How does a binder hold a surface where greasy side chains sit right beside charged ones? It has to cover the first kind without stranding the second away from water. Our target, the histidine utilization repressor of Enterobacteriaceae, posed that problem to a nanobody.

Target sequence: MYSSRSRSAPAPFYETVKQDICKKIADGVWQPHDRIPSEAELVAQYGFSRMTINRALRELTDEGWLVRLQGVGTFVAEPKRPVRAV

Starting nanobody: DVQLVESGGGLVQAGGSLRVSCAASGRTSSIYIMGWFRQAPGKEREFVAAIWWSVGIAYYADSVKGRFTISRDSAKNTVYLQMNSLKPEDTAVYYCAAFVINRSAGTGRIDVTEYWGQGTQVTVSS

Modelled complex:
């Protein structure tokens, strides 16, 4: 199990993008409800393929960090609500 | 499970103003974002404005910034679009949309369901 970056191989490009976006959210650079750069803008900023950027965004959306609204943009989701102890 | 009913469309002269509204009913407590889209004849449906239901933060398409204002009345479950300085190119059917999320308790995954109104015609004459 690796709790830190592997010494034997670099992280895949899409994982690097995911980590960078999560760090921006964690550091408060992007806050809940903020619109993040478009897929095209992120391609331009990172220099990675559209497929790489798309995968990173899709995985973050599936994990609940982002919400993607077709025709509107991609937004930082409201914070996850913990399962209530009852 | 959300029903949307638009109203307020009509005929207005260029330079005029019009307000359209959209009343939501049903499971409205789960609404995350509401918005307006429009479709002119022969064109694709396009984004106009959206508002985060919880906090009232709004986003606008560039073509309407400074002329249109989206607002909400959470007590009435109603979203409004105030359209000022109207131009003939604003002529379209205006559709209300509600974006409802469901978050999985296990994974935290967010699924988005879109609900749409039937549309209201806005016609801007020269």

Numbering runs sequentially along each chain, with no antibody scheme. All structures here were predicted, and every verdict on binding was computed from them rather than measured.

The site combined the target's hydrophobic strand residues V67, L69, V72 and F75 with loops bearing H33, D34, R35, E78 and K80. Each round altered the baseline, meaning the best design up to then.

## Round 1

The R103->I/T107->I form of the binder was predicted to grip less tightly than the start. In CDR3, R103 had grazed the target's G64 and E78 to K80, whereas isoleucine found no lasting partner. Position 107 made no steady contact either way. Losing the arginine's reach may have mattered.

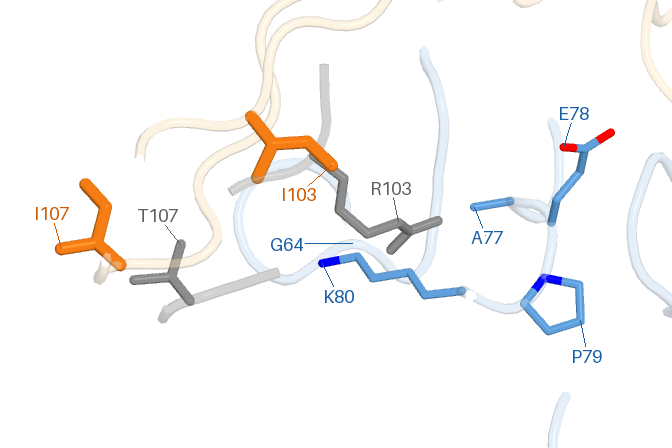
R103->I/T107->I with target G64 and A77 to K80; in close-ups, old side chains are gray, new ones orange and target residues blue. Each close-up shows one of several predicted models, with close polar atoms joined by dashes; the description keeps to bonds found in a majority of the models.

## Round 2

In the I31->T/I57->K variant, the modelled bond with the target was stronger than in the baseline. In CDR2, I57 had rested against target H33; lysine instead formed a salt bridge with target D34. In CDR1, T31 brushed target E78, where isoleucine had held nothing. Both changes put polar groups near acids, and either could have helped. Both were carried forward.

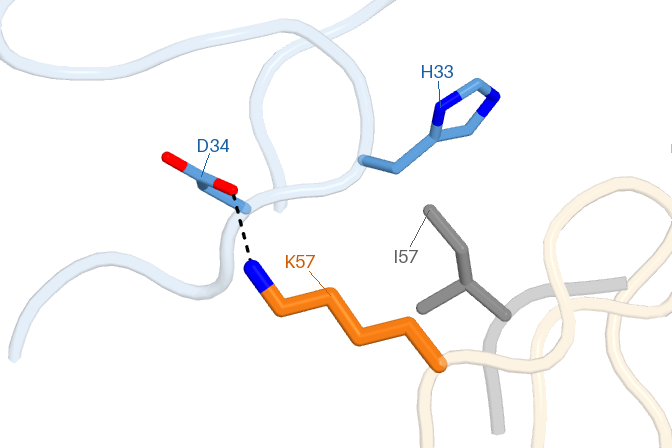
I57->K with target H33 and D34.

## Round 3

The predicted affinity conferred by T31->I/I110->S trailed the baseline's. Position 31 lost its light touch on target E78. CDR3's I110 had covered target G64 and V67, while serine only skimmed target T61, plausibly too small and polar for that job. The binder's R103 also lost hydrogen bonds to the target backbone.

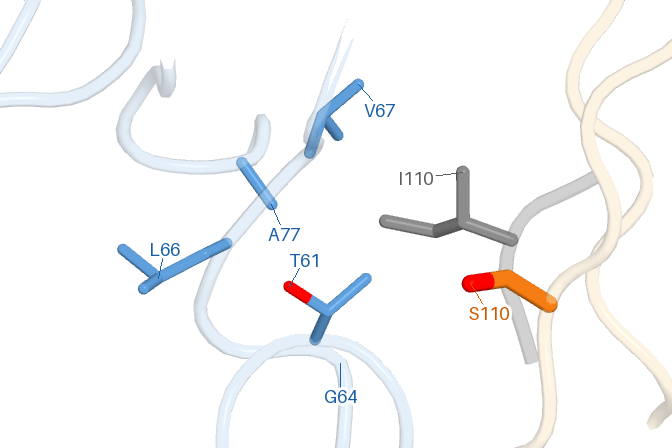
I110->S with target T61, G64, L66, V67 and A77.

## Round 4

For Y59->Q/R103->T, we expected weaker binding than the baseline's. CDR2's Y59 had hydrogen-bonded to the backbone of target H33 and R35 while lying against R35 and F75; glutamine kept only F75. R103 had bonded to the backbone of target G64 and E78, but threonine merely grazed K80. Either loss could explain the decline.

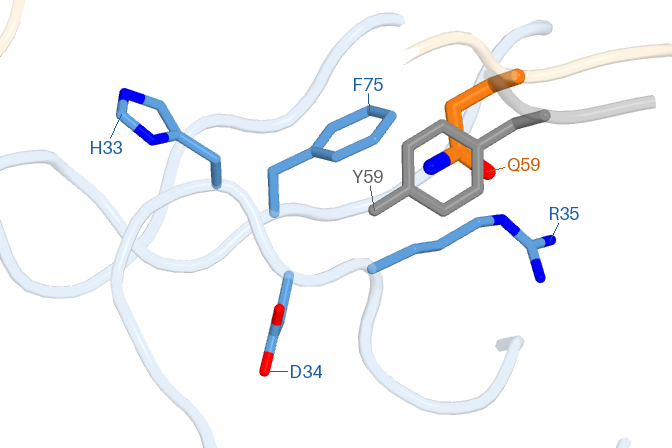
Y59->Q with target H33, D34, R35 and F75.

## Round 5

V55->S/F99->Y, compared with the baseline, was predicted to enhance affinity. CDR2's serine kept valine's contact with target H33 and added a hydrogen bond to it. CDR3's tyrosine, like phenylalanine, covered target L69 and V72, but also bonded to the backbone of Q70. Each change thus added polar contact while preserving packing, and binder T31 now hydrogen-bonded to target E78. This pair joined the baseline.

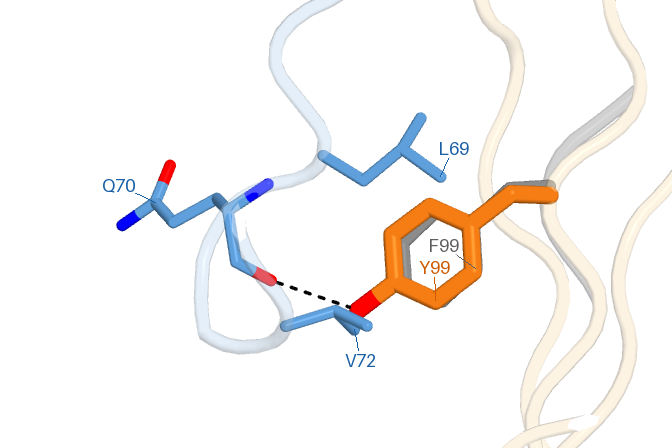
F99->Y with target L69, Q70 and V72.

## Round 6

The I101->V/T113->E form gripped about as tightly in the prediction, so the baseline stayed. Valine, though shorter, still met target V67, and position 113 had no regular partner before or after. The bond from binder Y99 to target Q70 disappeared, suggesting it was not essential.

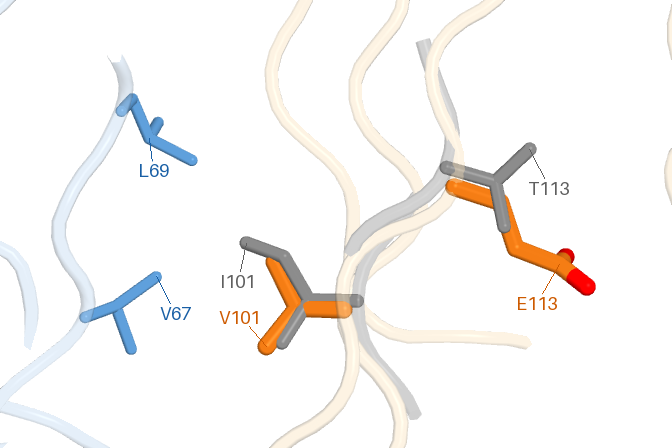
I101->V/T113->E with target V67 and L69.

## Round 7

In the Y99->H/R103->K variant, the computed bond with the target was weaker than the baseline's. Lysine reproduced arginine's contacts with target G64, E78 and K80. Histidine kept target L69 but lost V72 and Q70. That pointed toward the smaller, more polar ring as the cause, although the changes were not tested separately.

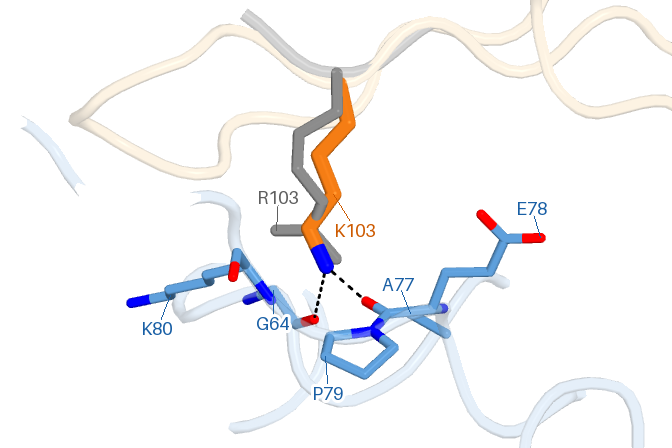
R103->K with target G64 and A77 to K80.

## Round 8

The expected affinity with I101->V/R109->G roughly equalled the baseline's, and neither change was kept. V101 again preserved contact with target V67. CDR3's R109 had no stable partner in this baseline, and glycine only skirted target T61 to G64, so removing that long side chain apparently cost little.

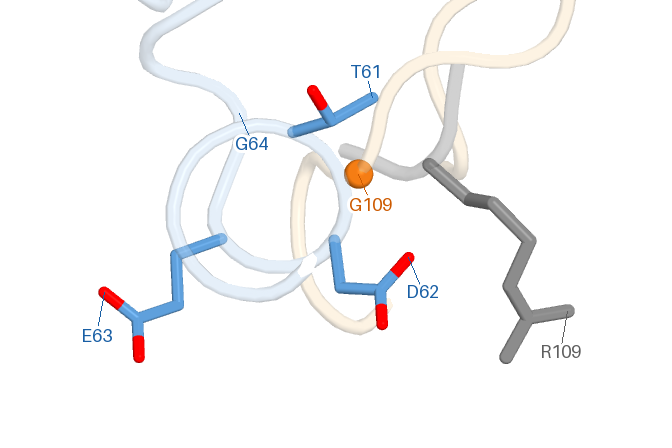
R109->G with target T61, D62, E63 and G64.

## Round 9

For T31->A/R103->D, we expected binding to be weaker than the baseline's. Alanine gave up threonine's hydrogen bond to target E78. Aspartate gained a salt bridge with target K80 but lost arginine's bonds to the G64 and E78 backbone. An acid cannot donate hydrogen bonds as arginine does, and the new charge pair evidently did not offset the combined losses.

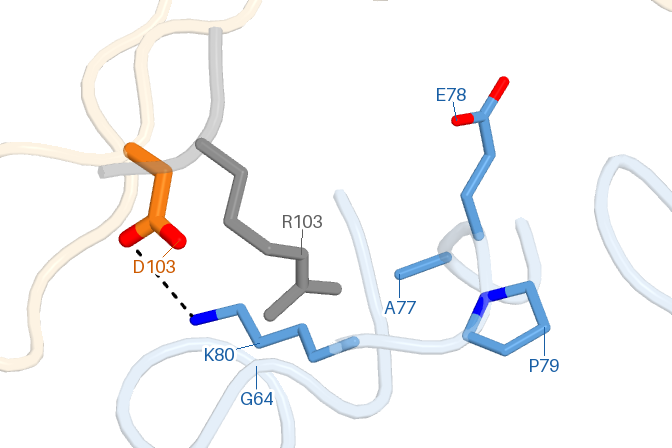
R103->D with target G64 and A77 to K80.

## Round 10

I33->V/G106->V was predicted to raise affinity over the baseline. CDR1's valine met target L69 just as isoleucine had, and position 106 stayed without a lasting contact. The binder's W52 traded target L69 for V67. These contacts did not really explain the gain, but both changes were carried forward.

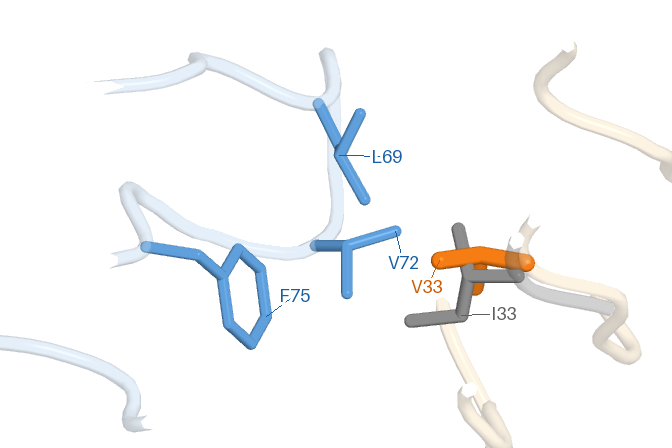
I33->V with target L69, V72 and F75.

## Round 11

The S54->Q/V112->E form was predicted to grip far less tightly than the baseline. CDR2's S54 had lightly touched target H33 and E78, and CDR3's V112 had sat against target L69. The variant could not be placed reliably on the target, leaving no new contacts to interpret. A charge beside that leucine was a plausible cause.

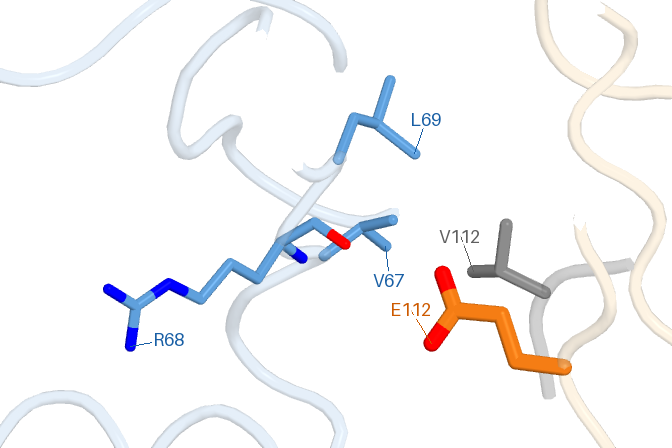
V112->E with target V67, R68 and L69.

## Round 12

In the Y99->L/V112->E variant, the modelled bond was far weaker than the baseline's. Both original residues had covered target L69, with Y99 also reaching V72 and Q70. Again no trustworthy arrangement of the complex emerged. Glutamate at 112 was common to both collapses, which strengthened the suspicion without isolating it.

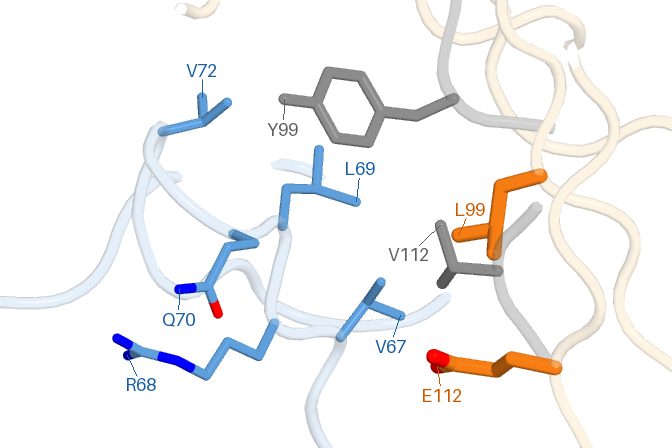
Y99->L/V112->E with target V67 to Q70 and V72.

## Round 13

The predicted affinity conferred by A50->P/S55->Y fell far short of the baseline's. Proline pressed against target V72, which alanine had only grazed. Tyrosine still touched target H33 but without serine's hydrogen bond, and binder K57 lost its hold on target P32 and H33. Proline's rigid backbone or tyrosine's bulk may have displaced CDR2.

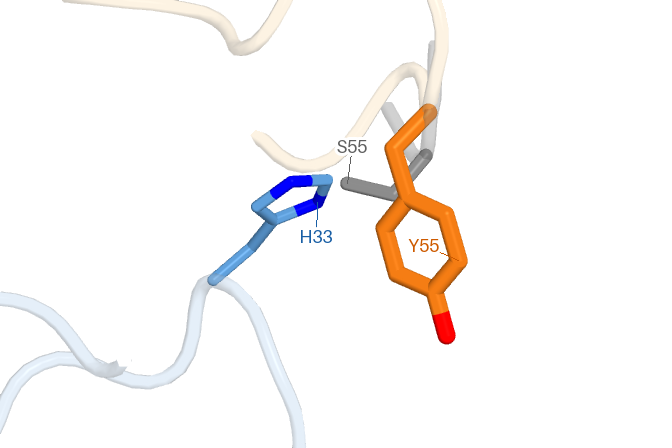
S55->Y with target H33.

## Round 14

For T31->I/K57->I, we expected much weaker binding than the baseline's. This reversal of round 2 removed threonine's hydrogen bond to target E78, along with lysine's salt bridge to target D34 and its bond to the P32 backbone. I57 retained only contact with target H33. Hydrocarbon side chains could replace none of those polar links.

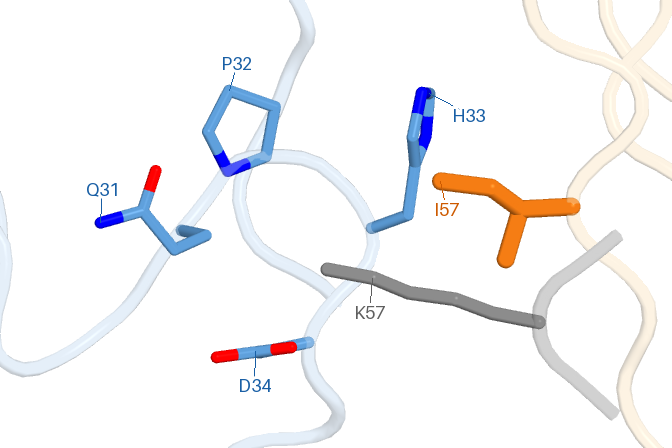
K57->I with target Q31, P32, H33 and D34.

## Round 15

V106->F/R109->S was predicted to leave affinity about level with the baseline, which was retained. Neither residue at 106 engaged the target steadily, and serine at 109 brushed target D62 as arginine had. Both positions appeared peripheral.

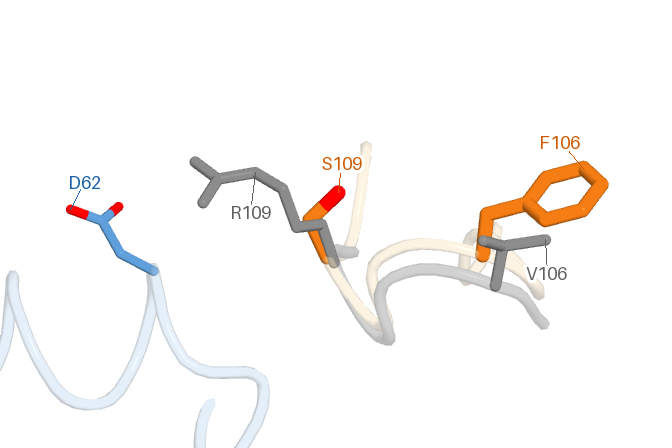
R109->S/V106->F with target D62.

## Round 16

The W52->L/R103->Y form gripped far less tightly than the baseline in the prediction. CDR2's tryptophan had spanned target H33, V67 and F75 and hydrogen-bonded to the H33 backbone. Leucine, smaller and with no side-chain donor, only touched H33. Y103 kept target K80 but lost the backbone bonds to G64 and E78. Binder T31 and S55 lost their hydrogen bonds too, suggesting wider disruption.

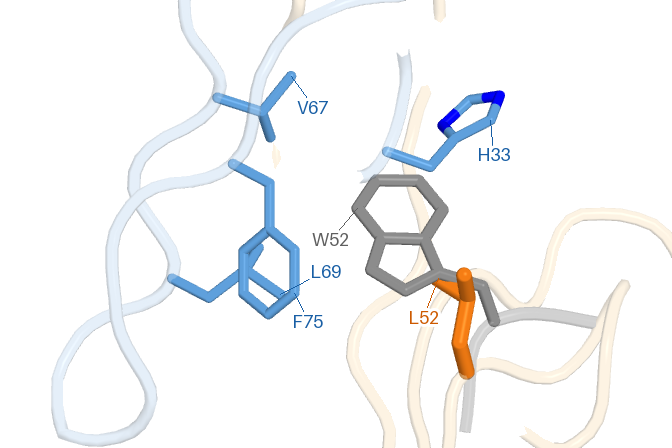
W52->L with target H33, V67, L69 and F75.

## What the site asked for

The best design came from round 10 and carried I31->T/I33->V/V55->S/I57->K/F99->Y/G106->V. It was predicted to bind far better than the start, with a confidently modelled interface.

Final nanobody: DVQLVESGGGLVQAGGSLRVSCAASGRTSSTYVMGWFRQAPGKEREFVAAIWWSSGKAYYADSVKGRFTISRDSAKNTVYLQMNSLKPEDTAVYYCAAYVINRSAVTGRIDVTEYWGQGTQVTVSS

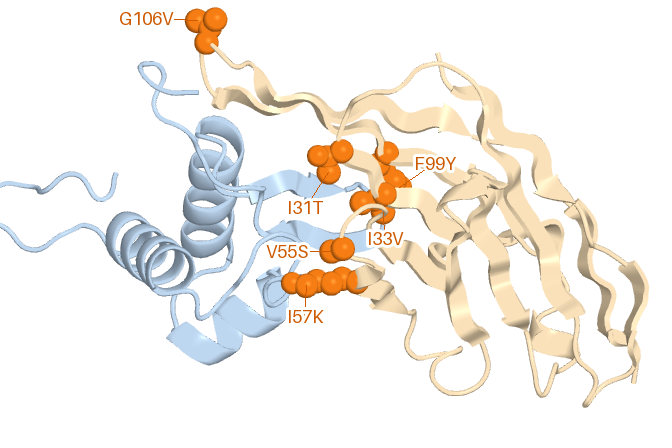
The whole final complex, with the target pale blue, the binder pale orange and side chains that differ from the start as orange spheres.

Because changes came in pairs, the lessons for single positions remain inferences. Over the target's V67, L69, V72 and F75, the predictions favored hydrophobic cover: the binder's large aromatics W52 and Y99, aliphatic V33, I110 and V112, isoleucine or valine at 101, and framework F37 and F47, which were never varied.

Around that patch, they favored polar partners. The binder's small S55 met target H33, positive K57 met D34, Y59 reached the H33 and R35 backbone, and T31 offered a hydroxyl to E78. Position 103 suited a long hydrogen-bond donor for the G64 and E78 backbone, with arginine the best supported. Binder positions 106, 109 and 113 looked tolerant.

The predictions argued against an acid at binder position 112, smaller side chains at 52, 59, 99 or 110, proline at 50 together with bulk at 55, and plain hydrocarbon at 31 and 57, where the target offered acids to pair with.